Side-chain replacements in a nanobody designed against Arabidopsis SSL2

The target was STRICTOSIDINE SYNTHASE-LIKE 2 (SSL2) of Arabidopsis thaliana, or possibly one domain of it: EGPKHGGESMLTVQIPDFRLIPTTGALGPESFVFDFFGDGPYTGLSDGRIVKWLANESRWIDFAVTTSAREGCEGPHEHQRTEHVCGRPLGLAFDKSTGDLYIADAYMGLLKVGPTGGVATQVLPRELNEALRFTNSLDINPRTGVVYFTDSSSVYQRRNYIGAMMSGDKTGRLMKYDNTKQVTTLLSNLAFVNGVALSQNGDYLLVVETAMCRILRYWLNETSVKSQSHDNYEIFAEGLPGFPDNIKRSPRGGFWVGLNTKHSKLTKFAMSNAWLGRAALGLPVDWMKVHSVWARYNGNGMAVRLSEDSGVILEVFEGKNENKWISISEVEEKDGTLWVGSVNTPFAGMYKI

The starting binder was a 122-residue nanobody: AVQLQASGGGFVQPGGSLRLSCAASGFTFDDYAMNWFRQAPGKEREFVSAISGSGSDTSYADSVKGRFTISRDNSKNTVYLQMNSLRAEDTATYYCAKDSYSDDYWGYLDYWGQGTQVTVSS

A model of the two together, with the target as the first chain:
Amino acid sequence: EGPKHGGESMLTVQIPDFRLIPTTGALGPESFVFDFFGDGPYTGLSDGRIVKWLANESRWIDFAVTTSAREGCEGPHEHQRTEHVCGRPLGLAFDKSTGDLYIADAYMGLLKVGPTGGVATQVLPRELNEALRFTNSLDINPRTGVVYFTDSSSVYQRRNYIGAMMSGDKTGRLMKYDNTKQVTTLLSNLAFVNGVALSQNGDYLLVVETAMCRILRYWLNETSVKSQSHDNYEIFAEGLPGFPDNIKRSPRGGFWVGLNTKHSKLTKFAMSNAWLGRAALGLPVDWMKVHSVWARYNGNGMAVRLSEDSGVILEVFEGKNENKWISISEVEEKDGTLWVGSVNTPFAGMYKI
Amino acid sequence: AVQLQASGGGFVQPGGSLRLSCAASGFTFDDYAMNWFRQAPGKEREFVSAISGSGSDTSYADSVKGRFTISRDNSKNTVYLQMNSLRAEDTATYYCAKDSYSDDYWGYLDYWGQGTQVTVSS
């Protein structure tokens, strides 16, 4: 019943009061952020919109878009076919000192928009922003304004993510952007790097490697950096029961991690043998569609809360049979409520603990 | 019950100074970061400044850096905002607010009191 990789304490989350909140007109409320005043959440959708939840009115309003050209982006169609034109906002974080919302858009790079919304604009110089092939996640230090963000692959865009998963690609990077207006690479050679979360005290980052089913801890240096001959990281958690996506601090301690799909002995074998993945990618098969169909019939989304100290599983969210989650990208916990996201559902979850 | 009472507002000419105070009760004051935010009529709320529970770390909105100074006196459960070189755009109601998290993690604001009006005009 509980998670396969339990640690100090394993709990099955009981959710007696939950709502599925439709994201009318689009799919994939993949991540959530609240503004500095506690309002929201804000979430990015499959059509390039960022929408804001108005709790008092129980509805979403349009807040921002990641491209100015909107023809053909909204309304019924296969949004995955238009994401590269319309944008696909995946990661969101507010900068406290300006009120600006920063956006990791899978295709449009690192963007920002003011506190009143509108059309987001590029943060980085054009050449640097265009080098980001698959901008996935970010977090911002609320004291310093430093932006930490991930580029999942320099080879595979989001629309070809199965290649990043199956090929043995290790071109992912963890980077920072600060008040010097320069991008610094903190870690390279990452396998489908995904979520990133700053520790509560700002002394380390947790970084998800989706293709390795693990999470790394990168220690931030408050003074001069060490010799560059050594990476300053360690394995924080490994052997997770599914493919990790986003990671977010919990106000109760530790970190929530969304697990897109559980993995099986077959998927473990395939992921351990990159040559099989490369051979399979050579076949005339639409592996994205195969996975999509398989997940629809067999998916059972899951999320775990990991101990800050040990990385062991403290808490599991898994809606067996009842909540119809194909995959879970993120859990954002606020005021006793879990906001649950997915890359492919037409709804967000709101679950009271 | 959490209570936050801001005071010290008033009229001032451009270039002038004011010092705001905020008396706090109903929680363990030195465990939490304290914040100032402001709102002018018809405008969105705007972060102004924050100070950690110990007082060791401060942050400021870009619009007020170098002009405003936040401080706190944990023995008096009071946070202050010294505002210098005031400009017309600083005209707003100023609120002091309690952070939702401990002093080493600045989250969102969960409580604030009545504001105090600051008007900068020539």

The site consisted mostly of target loops. It included aromatic F36 and F37 near acidic D39, the basic residues K96 and R143, and a stretch from L198 to G202. Numbering runs sequentially along each chain and follows no antibody scheme. All structures and binding effects described here were computed, and none was measured.

At the start, binder framework residues F37 and R45 and CDR3 residue L109 gathered around target F37, while CDR2 and CDR3 reached target R143. Each trial was compared with the best design so far, called the parent sequence.

Trial 1, Y101F, left computed binding about unchanged. Either ring at this CDR3 position rested against target P251, suggesting that the hydroxyl added little. The replacement was not kept.

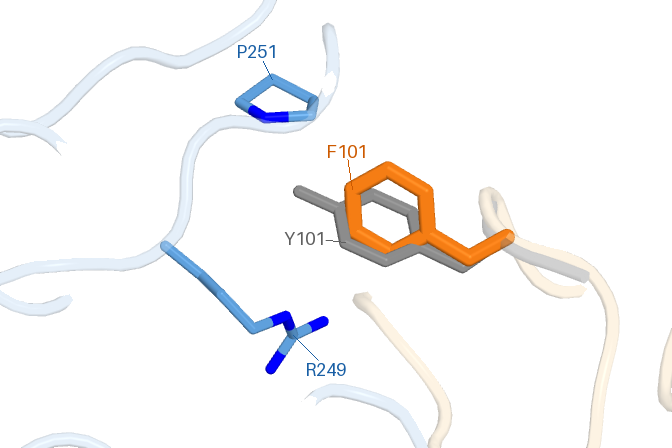
Y101F near target R249 and P251, with the old side chain gray, the new one orange and target residues blue. Each close-up shows one of several predicted models, with close polar atoms joined by dashes; only those that persist from model to model count as bonds in the text.

Trial 2, A50W/D104N, was expected to bind about as well as the parent sequence and was set aside. In CDR2, W50 only grazed target K96, as alanine had, so its bulk gained no real contact. In CDR3, N104 lay against target Q200, whereas D104 had made a backbone hydrogen bond to target R143.

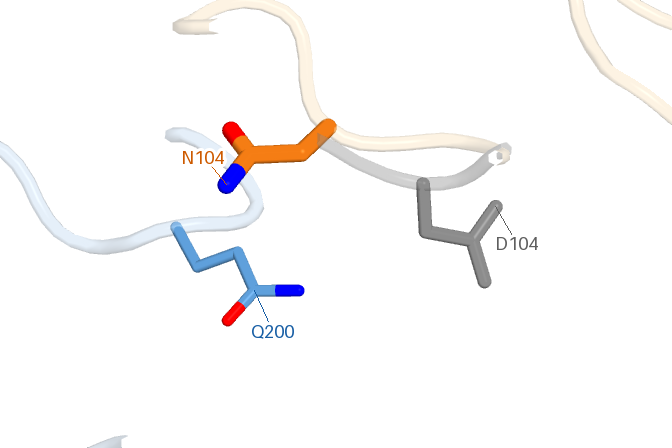
D104N beside target Q200, with the earlier binder superposed on the new pose.

In trial 3, A50E/S59Y/D104S, computed binding went up. Where alanine had scarcely reached the target, binder E50 formed salt bridges with target K96 and R143. Also in CDR2, Y59 turned serine's marginal contact with R143 into packing and a hydrogen bond. Binder position 104 exchanged its backbone bond to R143 for a hydrogen bond to target Q200. An acid between two basic side chains plausibly helped, although the three effects were not separated. This variant became the parent sequence.

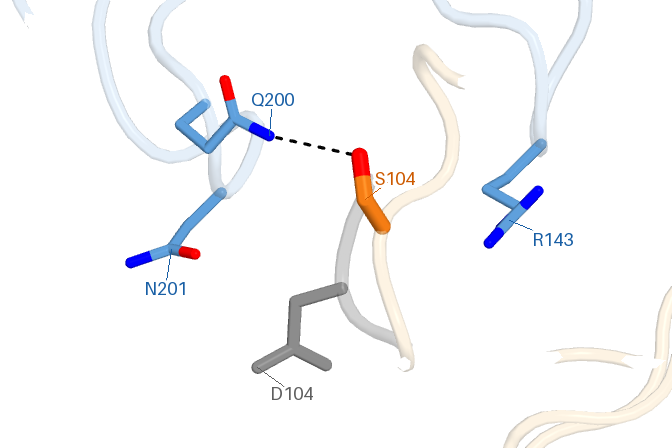
D104S with target R143, Q200 and N201.

Trial 4, F37V/F47W/Y59T, made no appreciable difference to computed binding and was not adopted. In the framework, the smaller V37 still touched target F37, and the larger W47 reached target S97 as well as K96. Binder T59 stayed against target R143 without tyrosine's hydrogen bond, and E50 lost its bridge to that arginine. Gains and losses may have cancelled.

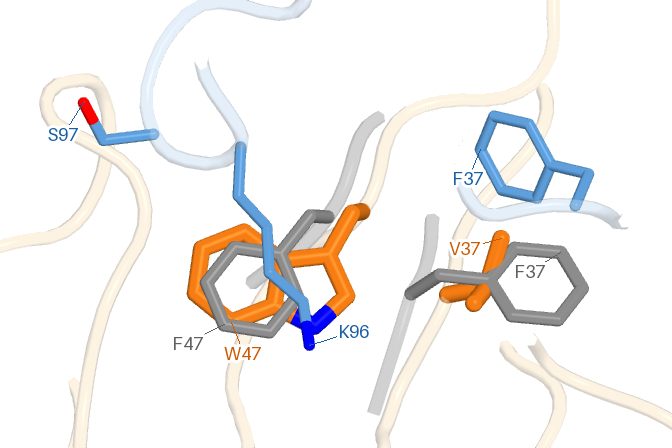
Binder F47W and F37V with target F37, K96 and S97.

Trial 5, R45L/Y105F, was expected to give a much weaker binder and was rejected. Framework R45 had lain against target F37 and paired with target D39. In CDR3, Y105 had contacted target P142 and R143 and hydrogen-bonded to the backbone of N201 and G202. The variant could not be placed reliably, so its contacts were unknown, and this trial alone could not assign the loss to either replacement.

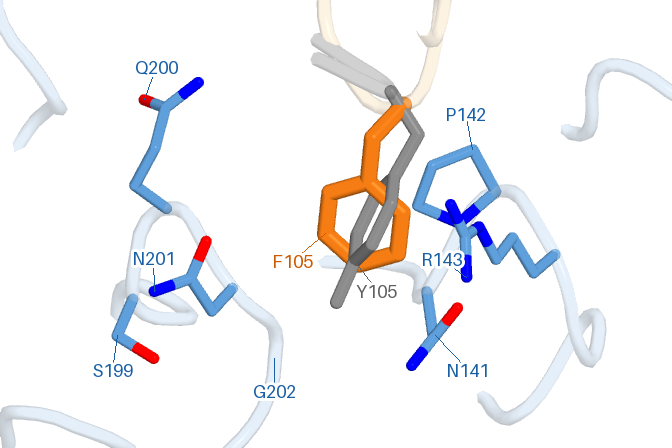
Y105F among target N141 to R143 and S199 to G202.

With S56G in trial 6, computed binding held roughly level, and the parent sequence stayed. Neither serine nor glycine at this CDR2 position made a lasting contact with the target, although some contacts shifted elsewhere.

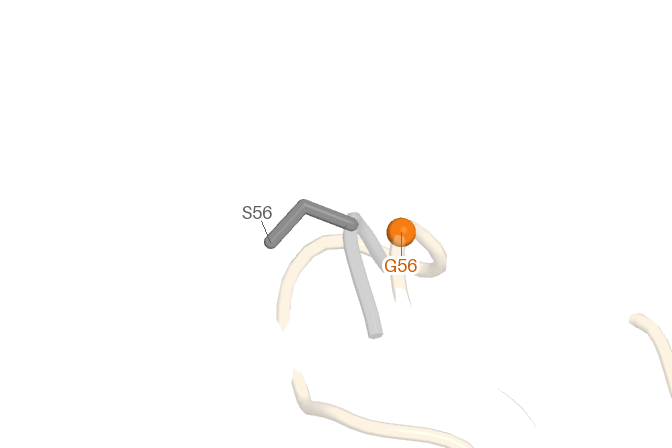
S56G, with no target residue near enough to be drawn.

Trial 7 combined F47W/S56G/L109M, and computed binding went down sharply. Binder M109 kept leucine's backbone hydrogen bond with target F36 but lost its packing against target F37, and the salt bridge from binder R45 to target D39 disappeared. W47 again reached target K96 and S97, while G56 stayed clear. Because F47W and S56G had been tolerated earlier, suspicion fell on the flexible methionine, which may have fitted the aromatic ring less well than branched leucine. The variant was discarded.

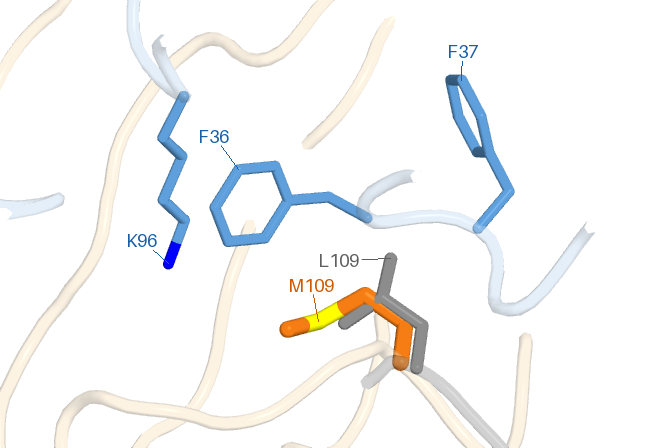
L109M with target F36, F37 and K96.

Trial 8 tested R45L alone, and computed binding fell steeply. No reliable pose emerged, and arginine was retained. Leucine is hydrophobic but shorter and uncharged, so it presumably could not both cover target F37 and pair with D39. This replacement was sufficient to explain the loss in trial 5.

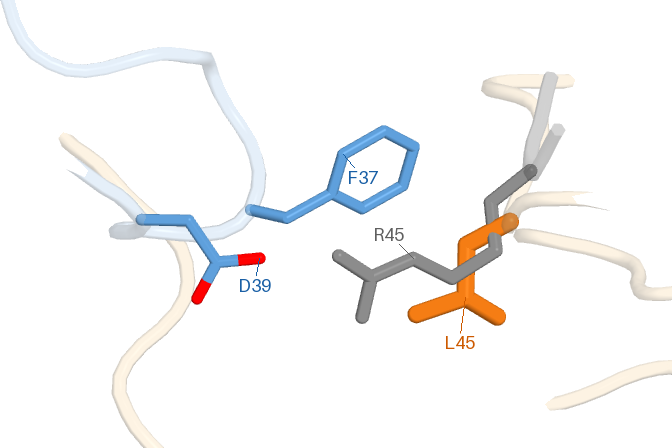
R45L with target F37 and D39.

Trial 9, A1E/F47W/Y59T, was expected to yield a stronger binder and became the parent sequence. Neither alanine nor glutamate at the binder's N-terminus made a stable target contact. W47 added target S97 to its contact with K96, and T59 kept only the packing against target R143. That arginine now paired with binder D57 instead of E50. The contrast with trial 4 suggested a benefit from keeping binder F37, adding E1, or both, but the contacts did not settle which.

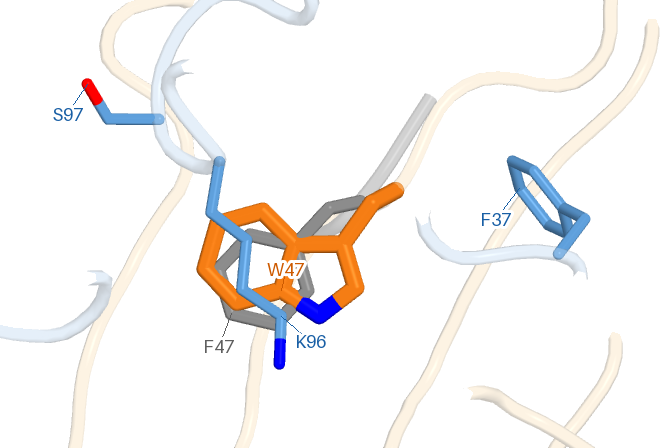
F47W with target F37, K96 and S97.

Trial 10 applied R45L to the new parent sequence, and computed binding again dropped far. Without the arginine that had engaged target F37 and D39, the binder's placement was once more uncertain. The need for R45 had apparently persisted, and it was kept.

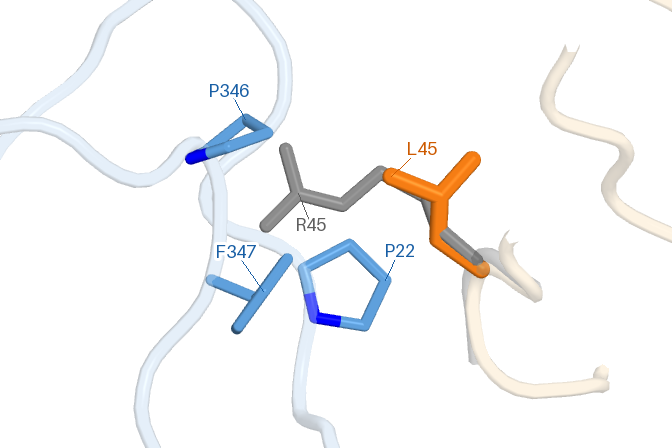
R45L near target P22, P346 and F347, with the earlier binder superposed on the new pose.

The variant in trial 11, S56G/L109M, was expected to be a far weaker binder and was dropped. It had no dependable pose from which to read new contacts. Binder S56 had made no persistent contact and its replacement had been neutral in trial 6, whereas L109 had engaged target F36 and F37. Methionine was again the likelier cause, though it was not tested alone.

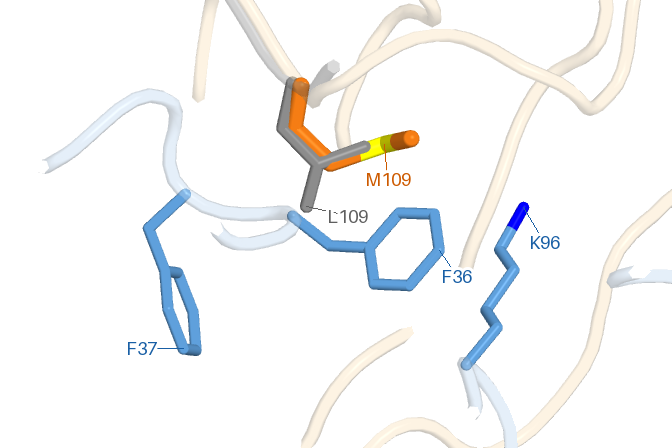
L109M beside target F36, F37 and K96.

In trial 12, D99E/Y105F, computed binding went up slightly. In CDR3, the longer E99 just brushed target K96, where aspartate had made no steady contact. F105 gave up tyrosine's hydrogen bond to the target N201 backbone, kept its packing against P142, R143 and N201, and added N141 and G202. The ring therefore seemed to matter more than the hydroxyl, though either replacement could have supplied the small gain. Both were carried forward.

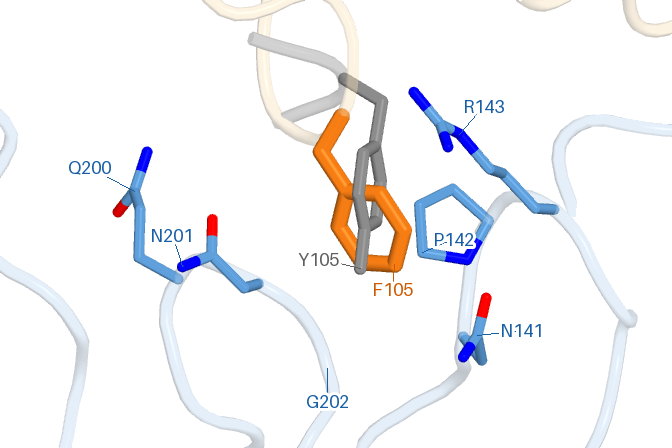
Y105F among target N141 to R143 and Q200 to G202.

Trial 13, D103Q, left computed binding essentially where it was, and the replacement was not retained. Neither side chain at this CDR3 position engaged the target consistently. Binder D57 lost its contacts with target R143 while packing was gained elsewhere, suggesting that this salt bridge was dispensable or compensated.

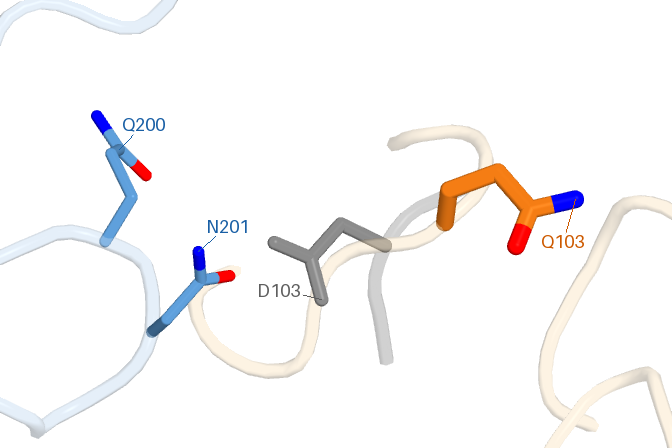
D103Q with target Q200 and N201.

In trial 14, E50Q, computed binding went down by a large margin, and glutamate was kept. Glutamine is similar in size but uncharged, and it only skimmed target K96 and R143 where E50 had formed a salt bridge with K96. Binder T59 and F105 also lost some packing, and new hydrogen bonds from Y101 and S104 evidently did not compensate. Since alanine and tryptophan had also failed to engage K96 firmly, negative charge appeared to be what this position needed.

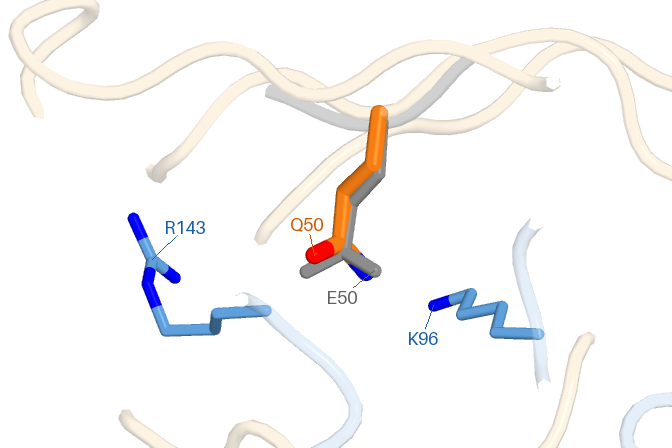
E50Q with target K96 and R143.

The best design came from trial 12 and carried A1E/F47W/A50E/S59T/D99E/D104S/Y105F. It was expected to be a far stronger binder than the starting nanobody, and its sequence was: EVQLQASGGGFVQPGGSLRLSCAASGFTFDDYAMNWFRQAPGKEREWVSEISGSGSDTTYADSVKGRFTISRDNSKNTVYLQMNSLRAEDTATYYCAKESYSDSFWGYLDYWGQGTQVTVSS

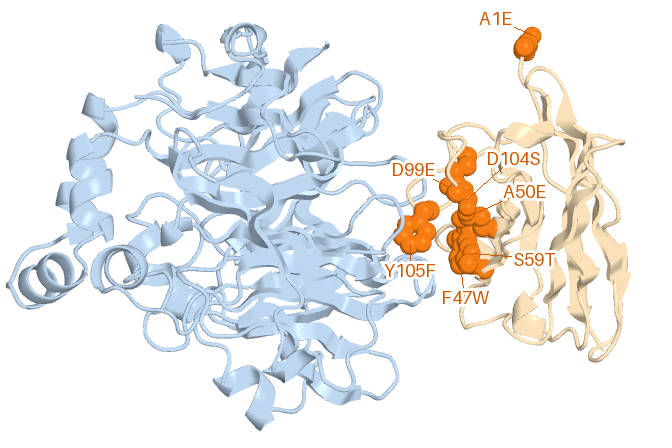
The final complex, with the target pale blue, the binder pale orange and side chains that differ from the start as orange spheres.

Overall, the predictions favored a binder that surrounded target F37 and matched the charges on target D39 and K96. The clearest preferences were arginine at binder position 45 and glutamate at 50, with less direct support for leucine at 109. Binder aromatics supplied much of the remaining interface: F37 met target F37, W47 lay against target F36, K96 and S97, and F105 spanned the target loops around P142 and N201. Binder W106, against target P142, L198, Q200 and R249, and Y108, against target F36, G38 and K334, were never varied. Positions 56, 101 and 103 tolerated the single replacements tried. The predictions argued against leucine at 45, a neutral amide at 50 and, probably, methionine at 109.